Client: My target is a small secreted protein from leotiomyceta, possibly one domain of it, and I have an 82-residue minibinder.

Target sequence: MALYTTKTLLLLAAIYAGGNASTLPKANEYSSPDCTGALNYGHHSAFLTNVNMDATSHSVYLATPDDTYEWVAWSGANCGGTKWGALPNECNNLDRAVAGRITCVSLTQK

Starting design: DPIDEEEIKGMKIRNLKKDVEEYKGNVELAKAVRKAVREELPGKPGAKQLLEFVKRDLREKRRELRAYKKALKEKEEEEAAQ

Computed backbone of the complex, before any changes:
């Protein structure tokens, strides 16, 4: 588990100070290509930033706190490599939605 | 909107174990954020509203962690009975 400094903790809190308190970011992974069946891994937290996609996942259901945020697809782990661009707030096929396999998704403000 | 408990119930034991650990971390992070807000921002504009948001977030994370733990326990019992 990552440890955070007080400064980082306050910055994380500030991200949500102006946002929608009732909606949490979501990046739920599924082994199916279409977000059907049981979860592969659940990620649903006010503090989501970069979420690595497990190699056994083939789709991800994405949600943002509001429309000032977007999820961005990346080719490399820890959201490195090629920036593929924004993904819609819905189910995304990790192998086919962009020009290559999505390895990481990052939550950013537009 | 909390995670759907029915989708959690269908997860494999190995995946449930990983998510239990992730959500333990989520709870610890939320507690640390609450502590930082409570100790470093008293009297500042918006501090009360931020603290209320962080307390609500912590409550939801604890609820989700309990759902993952319950699903893991039930799945382990089902597989032990087979």

How does the binder sit?

Consultant: The structures and effects here are all computed, and none has been checked by experiment. The binder's second helix runs along a target strand, from Asn40 to His44, then meets a hydrophobic target helix bearing Leu9, Leu10 and Ala13. Its third helix lies against target Tyr16, Ser45 and Ala46, while its N-terminal stretch reaches target Lys26, Tyr30 and Leu39.

Client: Take Ala36 to Val, in the second helix, where alanine touches target Leu9 and Leu10. Which binds more strongly, mutant or starting design?

Consultant: The mutant is predicted to be stronger and becomes the running best. Valine touches the same leucines, and its extra methyl groups probably fill the hydrophobic space beside them more fully.

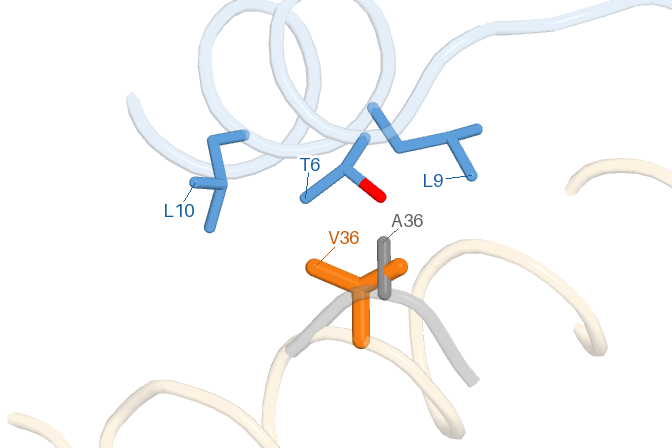
Ala36 to Val beside target Thr6, Leu9 and Leu10, with the old side chain gray, the new one orange and target residues blue. The close-ups each come from a single predicted structure, whose polar contacts are dashed; the description keeps to bonds found in a majority of the models.

Client: Asn26, also in the second helix, only grazes target Ser45. What is your verdict on Asn26 to His?

Consultant: Very unfavourable; predicted binding drops sharply. Histidine makes fuller contact with that serine, but distant contacts rearrange, and binder Glu7 loses its hydrogen bond to target Tyr30. The bulkier ring may nudge the binder out of register.

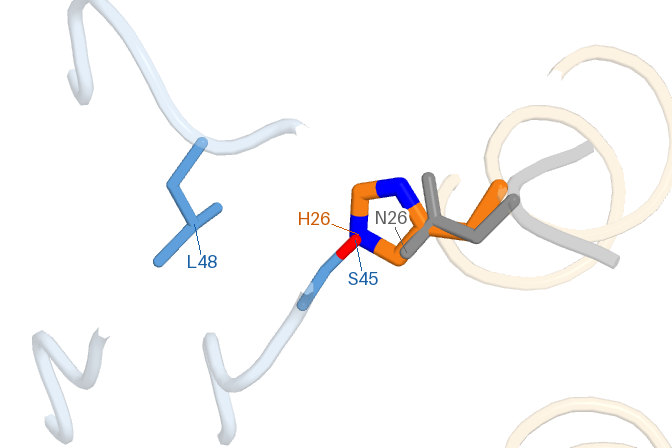
Asn26 to His, with target Ser45 and Leu48.

Client: Phe53, in the third helix, rests against target Tyr16 and Ala21. True or false: Phe53 to Lys would outperform the running best.

Consultant: False, it is expected to underperform. Lysine still touches target Tyr16 and hydrogen-bonds to the backbone there and at Gly19, but leaves Ala21. Those bonds apparently cannot replace a broad aromatic surface.

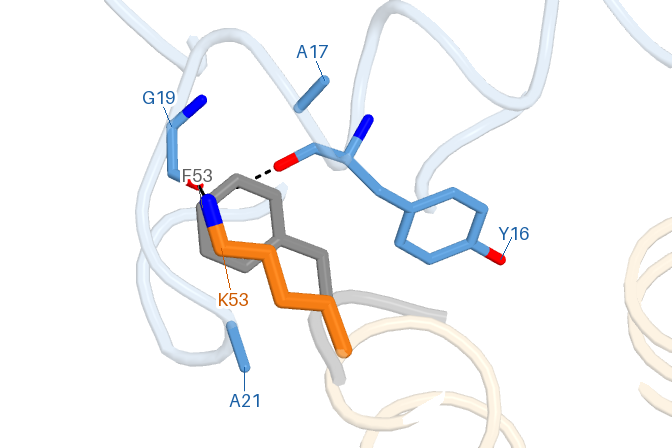
Phe53 to Lys among target Tyr16, Ala17, Gly19 and Ala21.

Client: Further along that helix, Glu60 touches target Leu24. Rank Glu60 to Lys against the running best.

Consultant: The running best is predicted to bind far more strongly. The mutant has no reliable placement on the target. Charge reversal may be responsible, though a contact with leucine doesn't explain it.

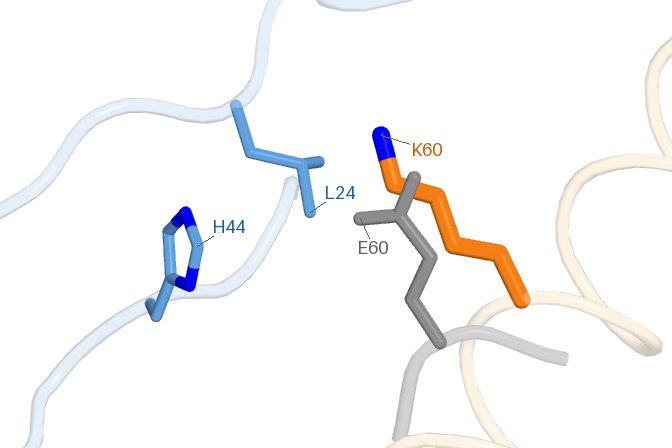
Glu60 to Lys, with target Leu24 and His44.

Client: Back to Val36, against target Leu9 and Leu10. How do you judge Val36 to Thr?

Consultant: Strongly unfavourable in the prediction, with no convincing bound arrangement. Threonine has nearly valine's shape but swaps a methyl for a hydroxyl. Burying that polar group among leucines is probably costly.

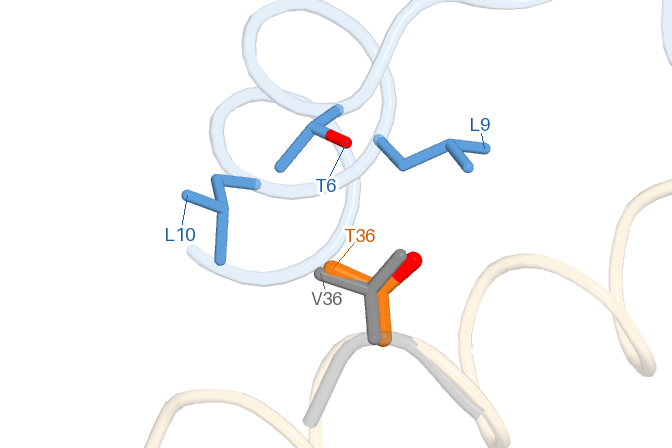
Val36 to Thr laid onto the earlier design's pose, by target Thr6, Leu9 and Leu10.

Client: Glu64, in the third helix, lies against target His44 and hydrogen-bonds to it. True or false: Glu64 to Arg beats the running best.

Consultant: False, it is predicted to fall far short, and its position on the target becomes uncertain. A carboxylate can accept a hydrogen bond from histidine, whereas arginine is a larger, positive donor that likely cannot fill that role.

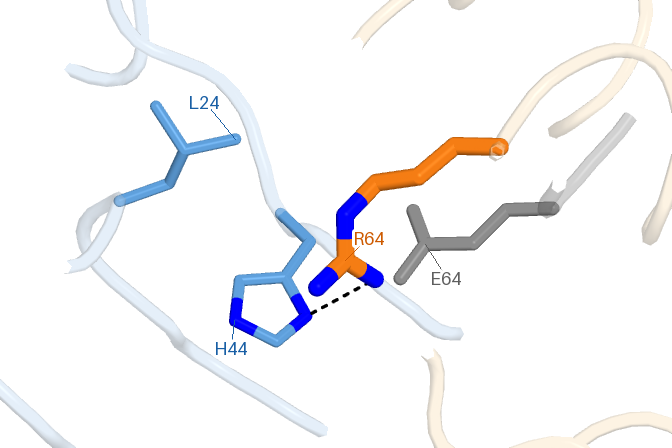
Glu64 to Arg near target Leu24 and His44.

Client: Glu40, at the end of the second helix, touches target Thr6. Which is stronger, Glu40 to Leu or the running best?

Consultant: The running best, by a wide predicted margin. No trustworthy complex emerges for the mutant. Leucine's branched shape may fit poorly here, but the old contact offers little explanation.

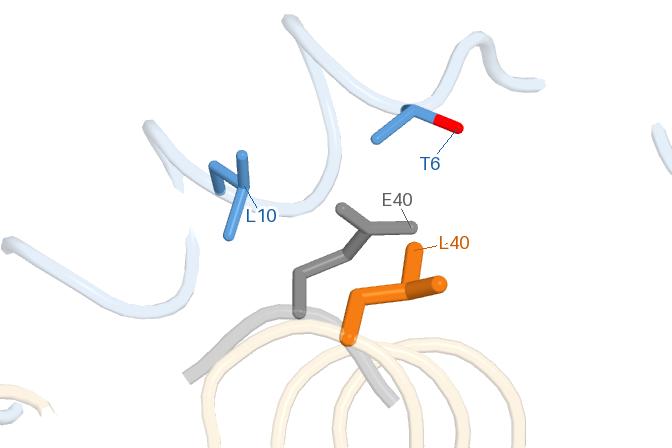
Glu40 to Leu superimposed on the earlier design's pose, with target Thr6 and Leu10.

Client: Asp19, in the second helix, touches target Tyr41 and Gly42 and hydrogen-bonds to the glycine's backbone. Your verdict on Asp19 to Glu?

Consultant: Unfavourable; computed binding falls steeply, and the docking is uncertain. The charge is unchanged, so the likely problem is an extra methylene where the helix runs close to the target strand.

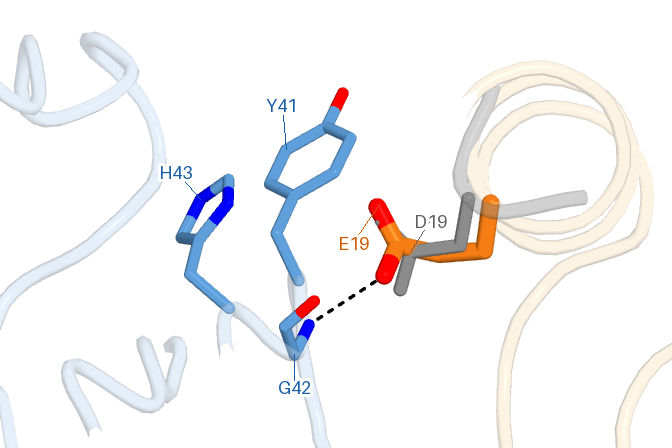
Asp19 to Glu alongside target Tyr41, Gly42 and His43.

Client: Asp57, in the third helix, touches target Tyr16, Leu24 and Ala46, hydrogen-bonding to the tyrosine and to the alanine's backbone. True or false: Asp57 to Asn comes out ahead.

Consultant: False, it is predicted to trail badly, without a dependable binding mode. Asparagine is similar in size, but loses the charge and turns an acceptor oxygen into a donor group. That suggests the site needs the carboxylate itself.

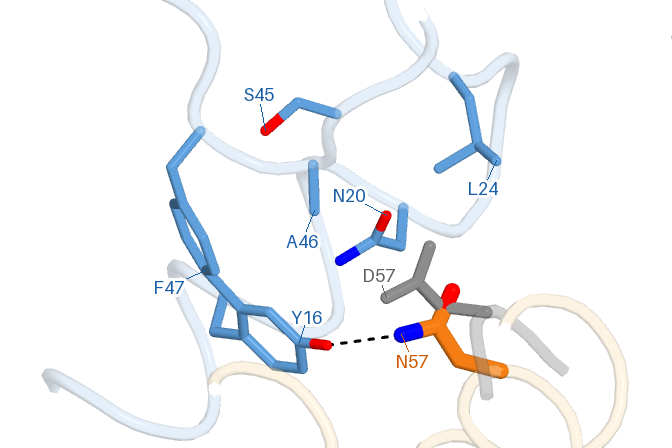
Asp57 to Asn amid target Tyr16, Asn20, Leu24, Ser45, Ala46 and Phe47.

Client: With those same aspartate contacts at stake, where does Asp57 to His rank?

Consultant: Far below the running best in predicted binding, again with no settled placement. Histidine also lacks the negative charge and adds bulk, which fits a preference for a compact acid.

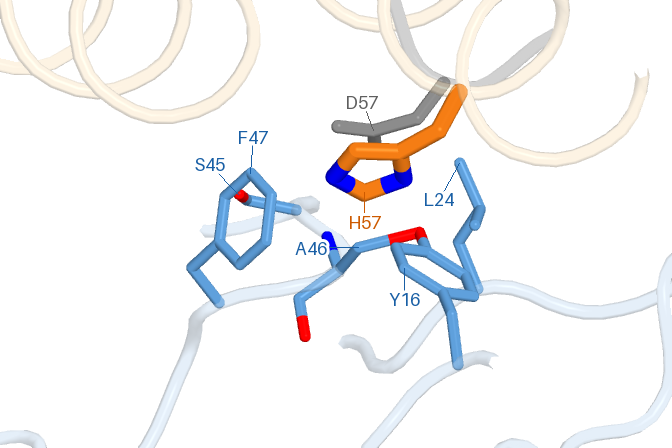
Asp57 to His laid onto the earlier design's pose, near target Tyr16, Leu24, Ser45, Ala46 and Phe47.

Client: Leu29, in the second helix, nestles among target Tyr4, Leu12 and Phe47. What do you make of Leu29 to Val?

Consultant: Unfavourable; modelled binding goes down. Valine keeps both aromatic partners but no longer reaches target Leu12. It is probably too short to fill this hydrophobic recess.

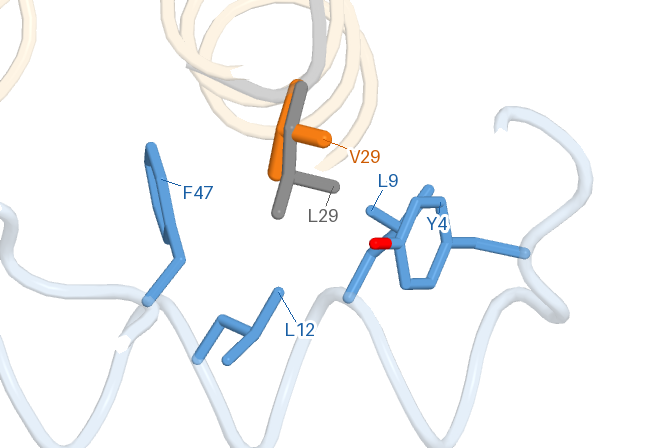
Leu29 to Val, with target Tyr4, Leu9, Leu12 and Phe47.

Client: Lys61, in the third helix, touches target Ser45 and hydrogen-bonds to it. True or false: Lys61 to Glu would outperform the running best.

Consultant: True, and by a large predicted margin, so it joins Val36 in the running best. Glutamate stays against the serine without the hydrogen bond, and binder Phe53 gains contact with target Thr23. Lysine's charge or length may have suited this loop poorly, though the contacts alone don't account for the gain.

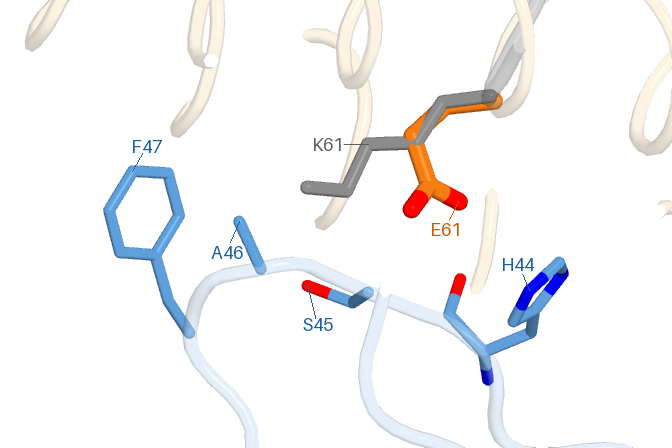
Lys61 to Glu beside target His44, Ser45, Ala46 and Phe47.

Client: At the binder's tip, Asp1 makes backbone hydrogen bonds with target Lys26 and His44. Which is stronger, Asp1 to Pro or the new running best?

Consultant: Neither; they look equivalent in the prediction, so aspartate stays. Proline keeps the backbone bond to target Lys26 and drops the one to His44. The side chain at this free end seems to matter little.

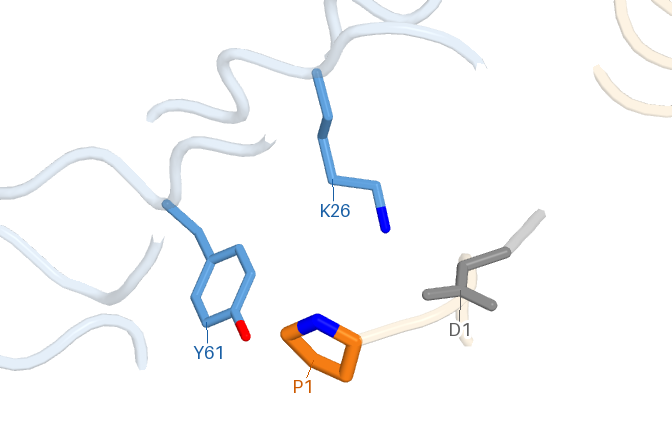
Asp1 to Pro, with the old binder laid onto the new pose, by target Lys26 and Tyr61.

Client: Leu50, in the third helix, contacts target Ala13 and Tyr16. Your verdict on Leu50 to Thr?

Consultant: Neutral; predicted binding is flat, and leucine is kept. Threonine holds on to the alanine but loses the tyrosine, while binder Val33 picks up target Leu12. A small adjustment in packing may compensate.

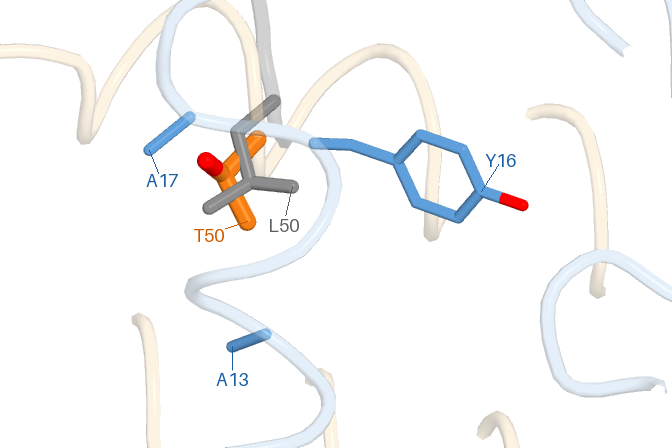
Leu50 to Thr next to target Ala13, Tyr16 and Ala17.

Client: Arg56, in the same helix, hydrogen-bonds to the backbone of target Ser22. True or false: Arg56 to Lys does better.

Consultant: False, the two are expected to tie, and arginine remains. Lysine makes the same bond, so either long, positive donor appears to serve.

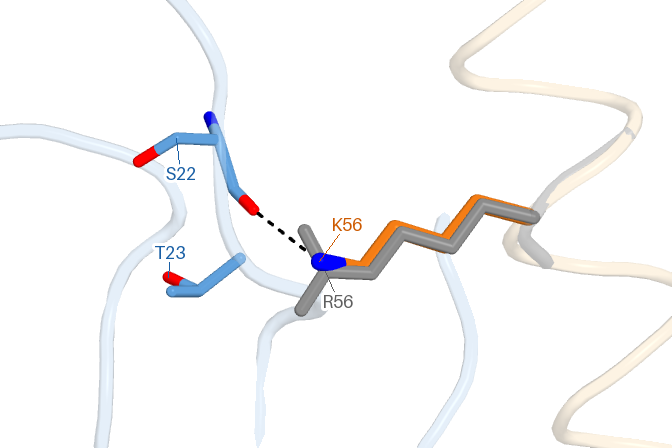
Arg56 to Lys, with target Ser22 and Thr23.

Client: In the running best, Glu40 now touches target Leu10. Rank Glu40 to Met against it.

Consultant: They are level in predicted binding, so glutamate stays. Methionine reaches target Thr6 and Leu10, while binder Leu41 loses its hold on Leu10. The charge seems dispensable, and a flexible chain may fit where leucine did not, although leucine was tried before Glu61 was in place.

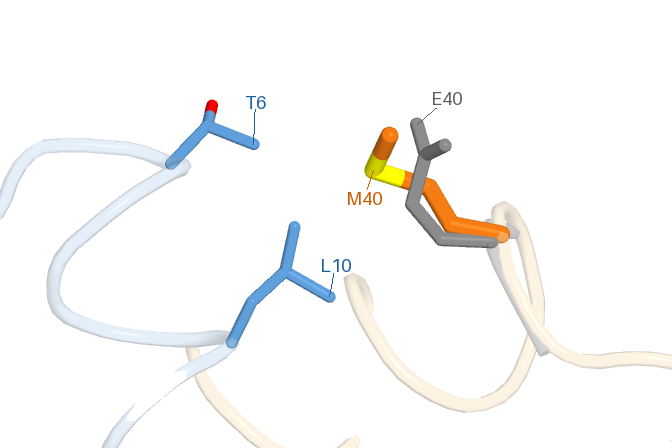
Glu40 to Met near target Thr6 and Leu10.

Client: Glu7, in the first helix, lies against target Tyr30, hydrogen-bonds to it, and pairs backbone to backbone with target Leu39. How do you judge Glu7 to Lys?

Consultant: Neutral; computed binding holds steady, and the mutation is not adopted. Lysine loses the packing but keeps both hydrogen bonds, and binder Asp1 gains a salt bridge to target Lys26. A tyrosine hydroxyl can donate or accept, which may explain why either charge works.

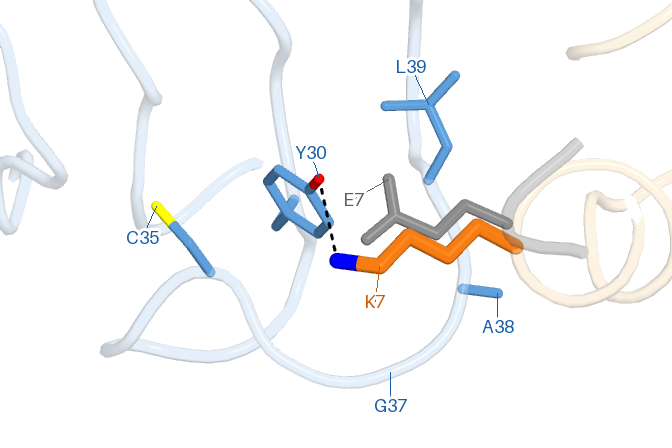
Glu7 to Lys among target Tyr30, Cys35, Gly37, Ala38 and Leu39.

Client: Asp19 still touches target Tyr41 and bonds to the backbone of target Gly42. True or false: Asp19 to Ser would outperform the running best.

Consultant: False, the prediction is a tie, and aspartate is retained. Serine only brushes the tyrosine, but binder Tyr23 now bonds to that glycine's backbone. Taken with the glutamate mutant, made on an earlier design, this suggests that staying short matters more than charge.

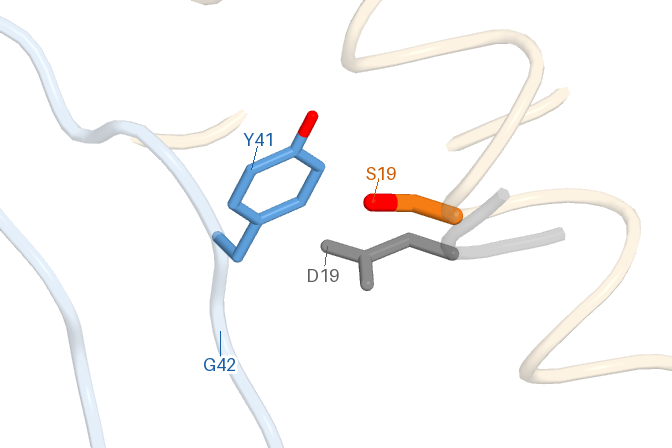
Asp19 to Ser beside target Tyr41 and Gly42.

Client: Glu61 rests against target Ser45. Which is stronger, Glu61 to Gln or the running best?

Consultant: Neither is predicted to lead, so glutamate stays. Glutamine keeps the serine contact and adds a hydrogen bond to the backbone of target His44. Since a neutral residue does as well, the earlier gain probably came from removing lysine more than from adding negative charge.

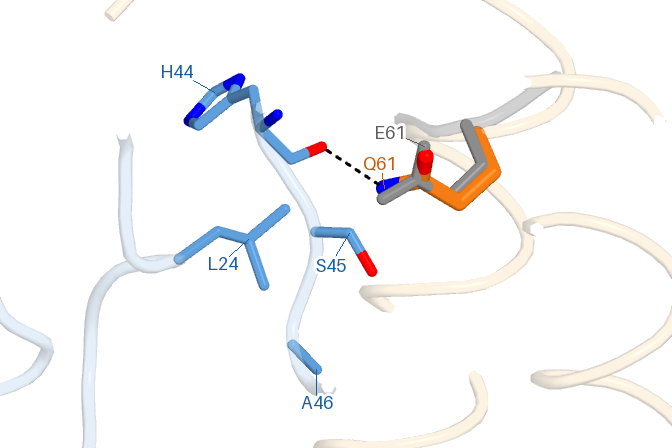
Glu61 to Gln, with target Leu24, His44, Ser45 and Ala46.

Client: Which design is best overall?

Consultant: The one carrying Ala36 to Val and Lys61 to Glu. It is predicted to bind far better than the start, with a confidently modelled interface.

Final design: DPIDEEEIKGMKIRNLKKDVEEYKGNVELAKAVRKVVREELPGKPGAKQLLEFVKRDLREERRELRAYKKALKEKEEEEAAQ

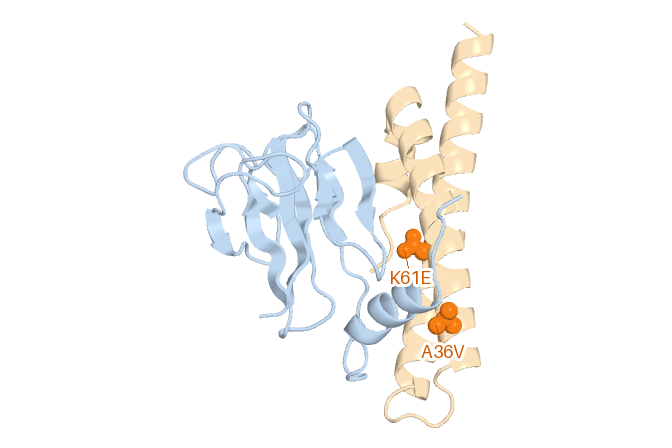
The whole final complex, with the target pale blue, the binder pale orange and the side chains that differ from the start as orange spheres.

Client: So what does this target want from a binder?

Consultant: The predictions favor well-fitted nonpolar side chains against the target's hydrophobic helix: Leu29 reaching target Leu12 and Phe47, Val36 against target Leu9 and Leu10, and aromatic Phe53 against target Tyr16. Avoid shortening binder position 29 or making 36 or 53 polar.

Facing target Leu24 and His44 to Ala46, they favor acids on the third helix: Asp57, Glu60 and Glu64, with glutamate or glutamine at 61. Avoid positive residues at 60, 61 and 64, and even the close substitute asparagine at 57.

Elsewhere on the binder, they favor a short side chain at 19, asparagine over histidine at 26, and flexible glutamate or methionine over leucine at 40. Positions 1, 7, 50 and 56 each tolerate the replacement tried, with no predicted gain.